# Swaps in a nanobody against a helix-turn-helix regulator

The target was a helix-turn-helix transcriptional regulator from Bacteroidota.

Target sequence: MPVMLSAVVEAKKEELGVTQKGLASILGIGAPKLSQILNGKRDPDVGFLKSLHQKLGIDGNFILEKV

Starting nanobody, numbered sequentially rather than by an antibody scheme: QVQLQESGGGLVQAGGSLRLSCAASGGISNVFMIAWFRQAPGKAREFAAGINLDVGRIDYEDSVKGRFTISRDNAKNTMYLQMNSLKPEDTAVYYCAAFSNERRGGNTPIGLKVYWGKGTQVTVSS

A model of the two together, with the target as the first chain:
């Protein structure tokens, strides 16, 4: 499940031309937390999922389907 | 419609300092992050430093951490990048960018909109 969402997040990172640290800054979290979520070591919380929609514009239905 | 105007670039000797400014105007109410990117010759544009206004978080790339400091003057809607201990590898065009979570009808995000300045050249000689 996080694999498909992680792929969309990685595509957005590449589109924006930011590093993972830059993406974490956009999402308003620390780089270690983002890394743990993307590699599956930490579950995304509600705040993170909201930021994917609110800051990156990822489709809310897509997010809900893949959680 | 966010407009960004950078200033403060120039030629400086290694070990020197410069201060970049980014003045923002227009529809800045939805801007949640302002950042500096840089593009070295032949390289992709990369994030260098930024401030997330929603949470007050400031982040720096490792290559600049400890040497660059971001600050703001809220009254003037101006962000600054103080660059100290400059190295030849810091040579790049520096861009100010504003990240906006544009909304339709007040609550529905249209998507991420990134507004870019025209860039200011920083050249660090050996």

Every structure and outcome here came from computational prediction, not from a lab measurement.

## 1. I110T

The predicted interaction with the target was essentially unaffected by I110T. Neither isoleucine nor the smaller, polar threonine made steady target contact from this CDR3 position, and the starting design stayed.

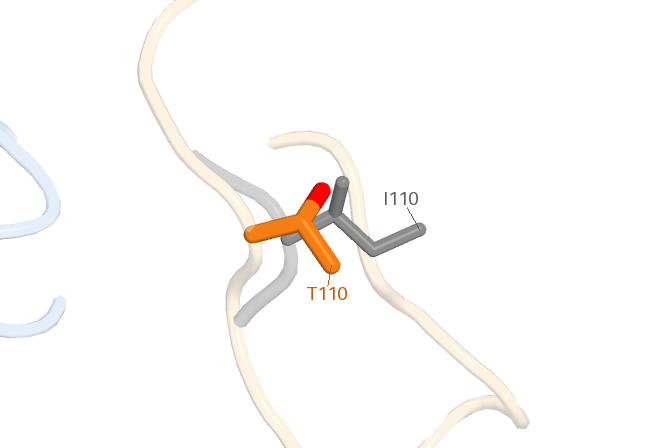
I110T, with the old side chain gray and the new one orange; target residues, blue in the close-ups, are too distant to appear here. Dashes in these pictures mark polar contacts in a single prediction; only those that persist from model to model count as bonds in the text.

## 2. N101T

N101T, in CDR3, enhanced predicted binding. Asparagine had only grazed target Q54 and K55, whereas threonine hydrogen-bonded to the Q54 backbone, and the binder's P109 gained packing against Q54. The short, branched side chain probably sat better beside this helix end. The swap was kept.

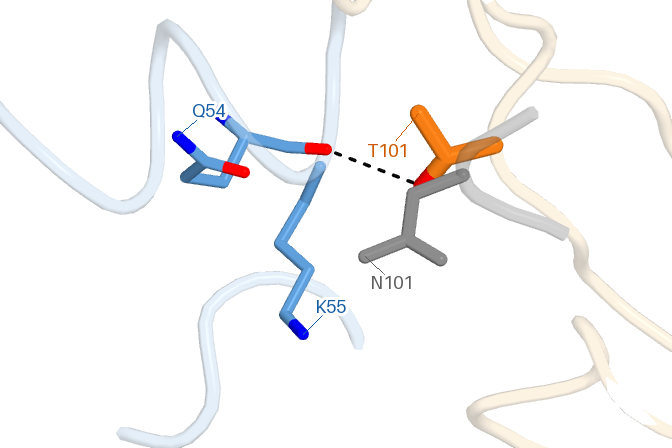
N101T with target Q54 and K55.

## 3. M33S and L112I

Together, M33S and L112I benefited modelled binding. In CDR1, methionine had rested on target S25 and I26, and serine kept only I26. In CDR3, isoleucine covered target L16 and L56 as leucine had.

The binder's F99 now reached L16. In CDR2, N52 and R57 replaced V55 against target G28, while giving up backbone hydrogen bonds to S25 and I29, respectively. Neither swap could be credited alone, and both were carried forward.

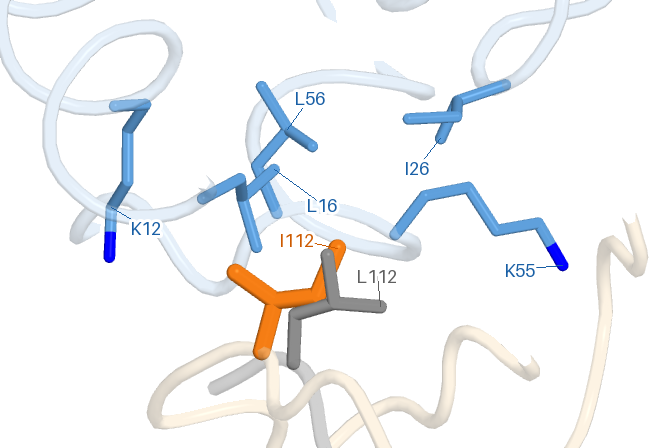
L112I with target K12, L16, I26, K55 and L56.

## 4. R103Y

Binding after R103Y was predicted to be weaker. This CDR3 arginine had brushed target Q54, and tyrosine made no steady contact. Binder F99 left target L16, and T101 lost a hydrogen bond it had by then formed to the K55 backbone. The effect may have come through the loop's shape, and arginine stayed.

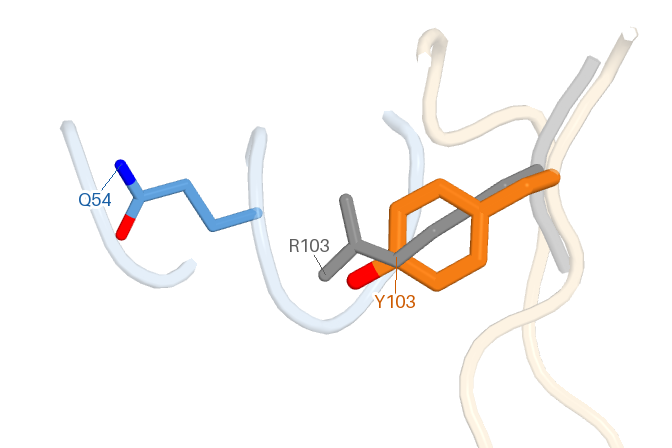
R103Y with target Q54.

## 5. I110T

On the updated design, the I110T candidate was predicted to bind about as tightly as the best design so far. Both side chains merely skimmed target G57, and the swap was not adopted.

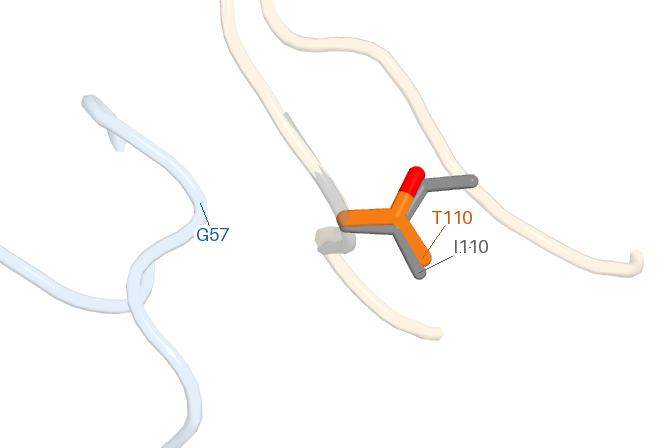
I110T with target G57.

## 6. F32Y and P109D

Following F32Y and P109D, the modelled complex was far less stable. F32 in CDR1 had packed against target I26 and K55, and P109 in CDR3 against H53 and Q54. The candidate could not be docked with confidence, so its contacts were unknown. An added hydroxyl or a charge replacing the rigid proline could each have been responsible, and both swaps were dropped.

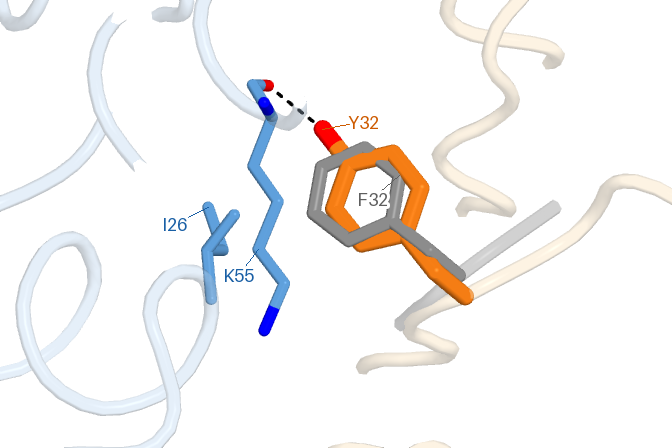
F32Y with target I26 and K55.

## 7. V114G

The predicted interaction benefited greatly from V114G. Valine, late in CDR3, had packed against target L16, which glycine hardly reached. Yet the binder's framework gained contacts: F37 met target G22, W116 met V18, and R45 hydrogen-bonded to the G17 backbone. Binder D59 lost its packing on S25.

Removing the side chain seemed to let the framework settle against the target loop around G17. This became the best design so far.

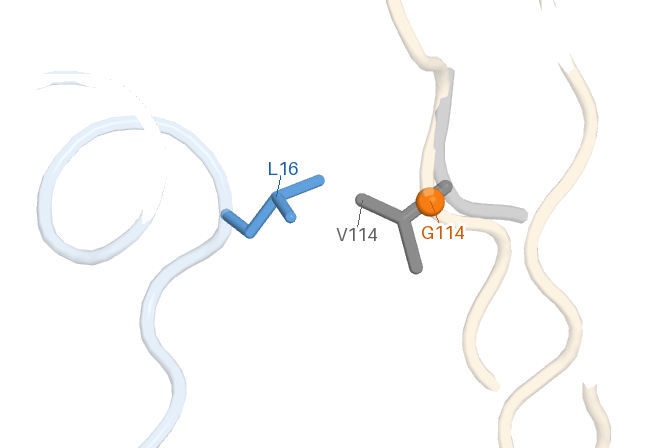
V114G with target L16.

## 8. P109H and G111N

Modelled binding was sharply diminished by the CDR3 pair P109H and G111N. Histidine gave up proline's packing on target H53 and Q54. Glycine had lain lightly against target K12, K55, L56 and G57, while asparagine grazed only K12 and E15. Binder T101 also lost its bonds to the Q54 and K55 backbone. Either swap might have displaced the loop, and neither was kept.

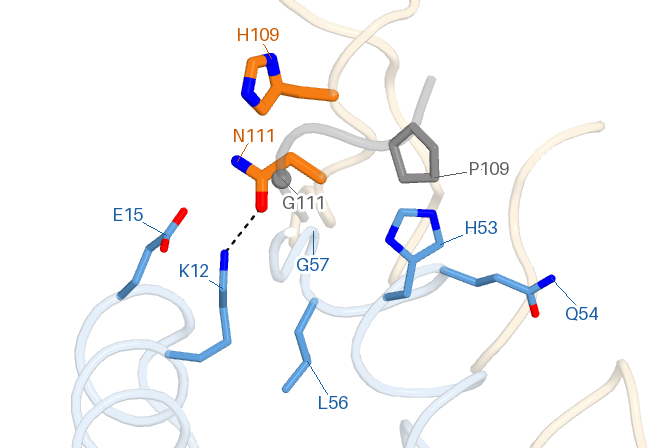
P109H and G111N with target K12, E15, H53, Q54, L56 and G57.

## 9. I51L

For predicted binding, I51L was neutral. Both isomers sat at the margin of target S25 from CDR2. The neighbouring binder residue N52 regained its hydrogen bond to the S25 backbone without evident benefit, so isoleucine stayed.

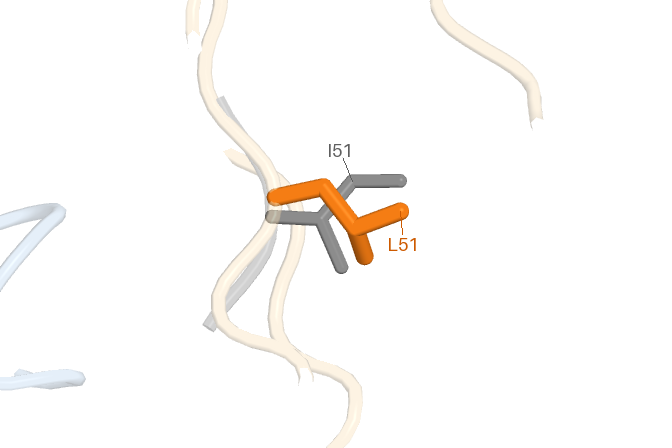
I51L, with no target residue near enough to draw.

## 10. G114W

After G114W, computed binding was much weaker. Tryptophan packed against target E15 and L16, far more contact than glycine offered, but binder R45 lost the G17 backbone and F99 lost V18. As with valine, a side chain here apparently held the surrounding surfaces apart. Glycine was retained.

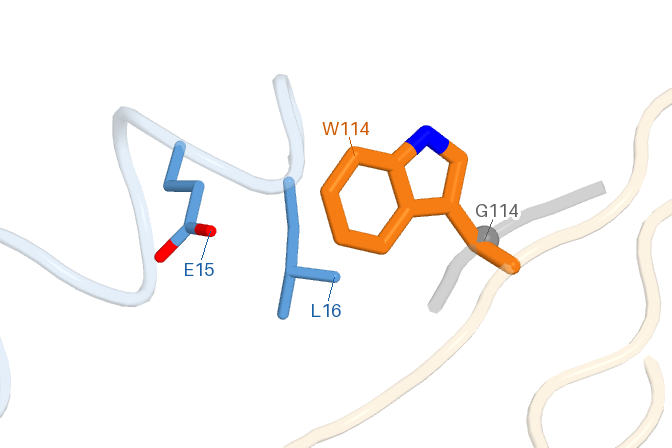
G114W with target E15 and L16.

## 11. D54G

The D54G candidate was predicted to bind far less tightly than the best design so far. In CDR2, aspartate had packed against target K55 and formed a salt bridge with it, and glycine did neither. Binder I112 picked up K55, but T101 lost its backbone bonds to Q54 and K55. The acid probably helped position that lysine and its helix end, and it stayed.

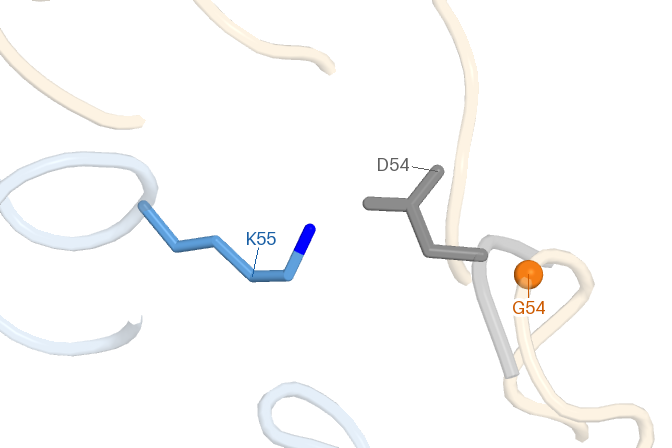
D54G with target K55.

## 12. N52M

Following N52M, the predicted complex was much less stable. This CDR2 asparagine had hydrogen-bonded to the backbone of target I26 and packed on G28. Methionine touched S25 and G28 but had no side-chain donor for that bond.

The framework contacts shifted too: F37 moved from target G22 to I26, R45 lost G17, and F47 lost K21. A hydrogen bond from binder D59 to S25 did not compensate, and the swap was discarded.

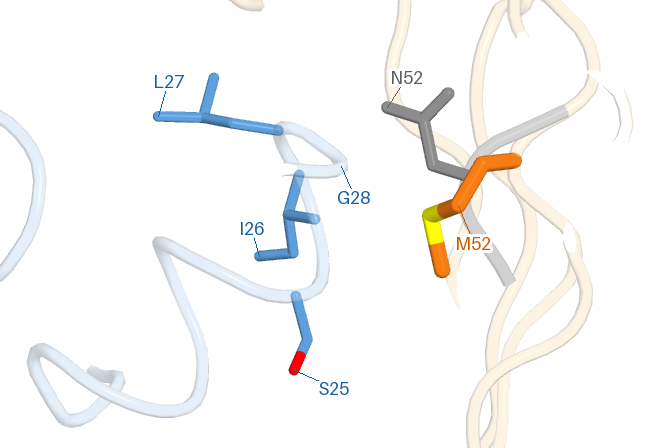
N52M with target S25, I26, L27 and G28.

## 13. R57L and G114R

The modelled interaction suffered badly with R57L and G114R. In CDR2, leucine preserved arginine's packing on target G28 and I29. The new R114 packed on target L16 and hydrogen-bonded to its backbone, but binder F37 lost G22, R45 lost G17, and E61 lost its salt bridge to K21. The resemblance to G114W suggested crowding at 114, although the pair did not isolate it. Neither swap was kept.

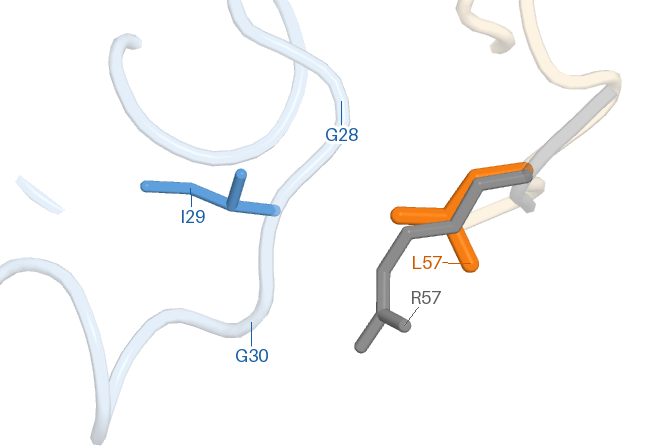
R57L with target G28, I29 and G30.

## 14. R57F

R57F left predicted binding about the same. Phenylalanine kept the packing on target G28 and I29 and extended it to G30, so a positive charge seemed dispensable here. Around target K21, the binder's Y60 backbone gained a hydrogen bond, but E61 lost its salt bridge and K65 brought a like charge close. These changes may have cancelled, and arginine stayed.

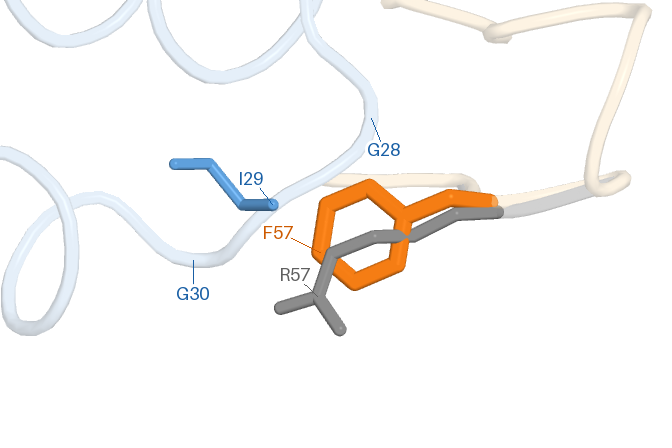
R57F with target G28, I29 and G30.

## 15. G111Y

G111Y was strongly detrimental to computed binding. Tyrosine grazed target K12 and K55 but lost glycine's approach to L56 and G57. Although binder I112 gained K55, R45 lost the G17 backbone, F99 lost L16, and T101 lost the Q54 backbone. The ring probably had no room here, and glycine was retained.

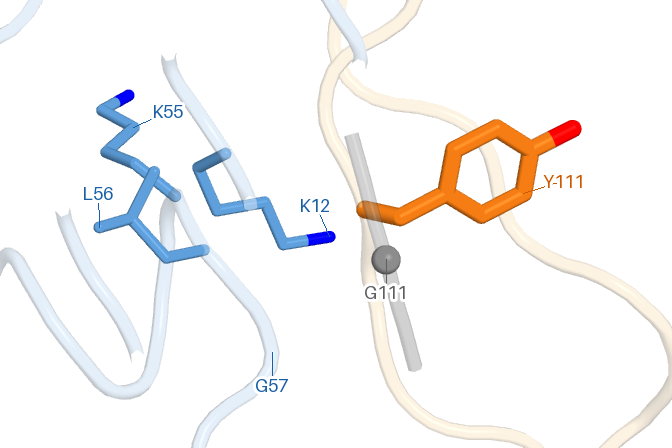
G111Y with target K12, K55, L56 and G57.

## 16. I110T

With I110T, predicted binding was once again about the same. Threonine, like isoleucine, only brushed target G57, so the side chain seemed to matter little. The design was left unchanged.

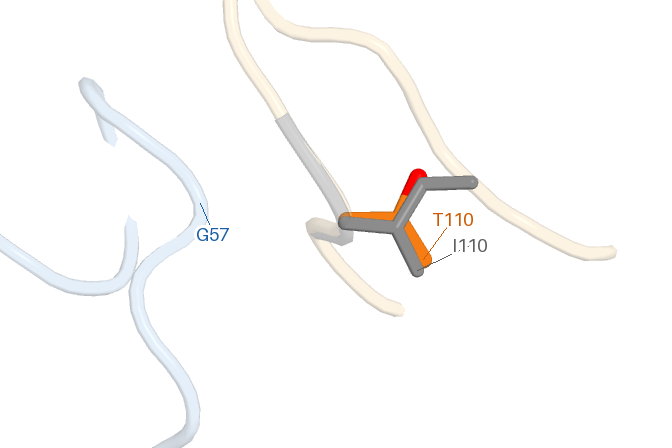
I110T with target G57.

## 17. G111E

The G111E candidate was expected to bind much less tightly than the best design so far. Despite the target lysines near the original glycine, glutamate found no steady contact. Binder T101 lost the Q54 and K55 backbone, and P109 lost H53. Together with tyrosine and asparagine, this suggested that the loop needed glycine's small size or backbone freedom. The swap was dropped.

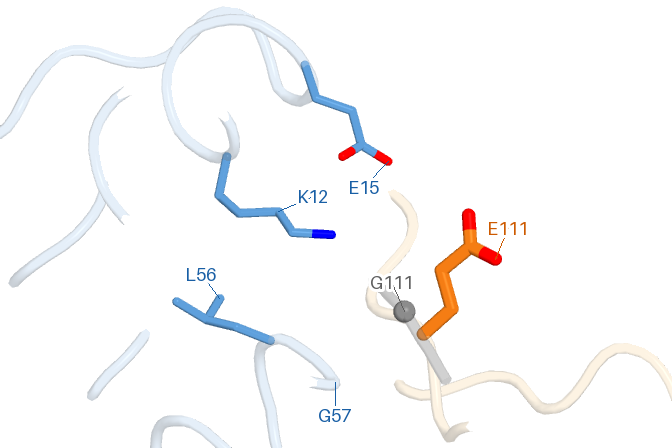
G111E with target K12, E15, L56 and G57.

## What this target wants from a binder

The best design overall came from candidate 7 and carried M33S, N101T, L112I and V114G. Its interface was modelled with confidence, and it was predicted to bind far better than the start.

Final sequence: QVQLQESGGGLVQAGGSLRLSCAASGGISNVFSIAWFRQAPGKAREFAAGINLDVGRIDYEDSVKGRFTISRDNAKNTMYLQMNSLKPEDTAVYYCAAFSTERRGGNTPIGIKGYWGKGTQVTVSS

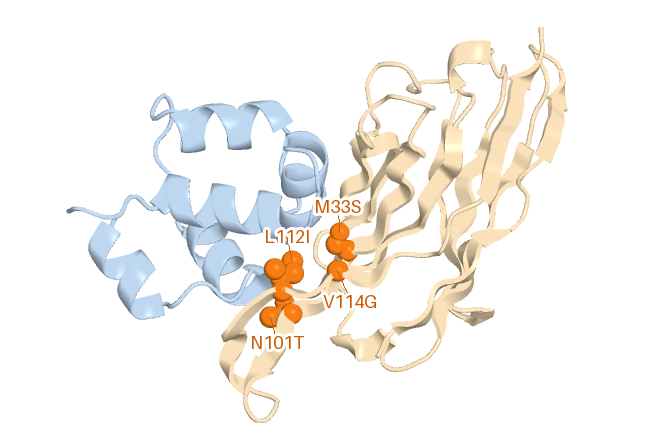
The whole final complex, with the target pale blue, the binder pale orange and side chains that differ from the start as orange spheres.

The predictions favored nonpolar cover for target L16, V18, I26 and L56, supplied by the binder's F32, F37, F99, I112 and W116, with F47 against the K21–S25 stretch and P109 against H53 and Q54. Most of these were never varied alone.

They also favored short polar side chains facing the target backbone, with binder N52 at I26 and T101 at Q54 and K55, while the longer R45 reached G17. Acids met the target's lysines: D54 at K55, and E61 and D62 at K21.

Binder positions 51, 57 and 110 tolerated the swaps tested singly. The changes to avoid were removing the D54 acid, making 52 hydrophobic, putting tyrosine at 103, and pairing F32Y with P109D. Above all, the predictions favored glycine at 111 and 114, where larger side chains came with poorer contacts elsewhere, even when they touched more of the target themselves.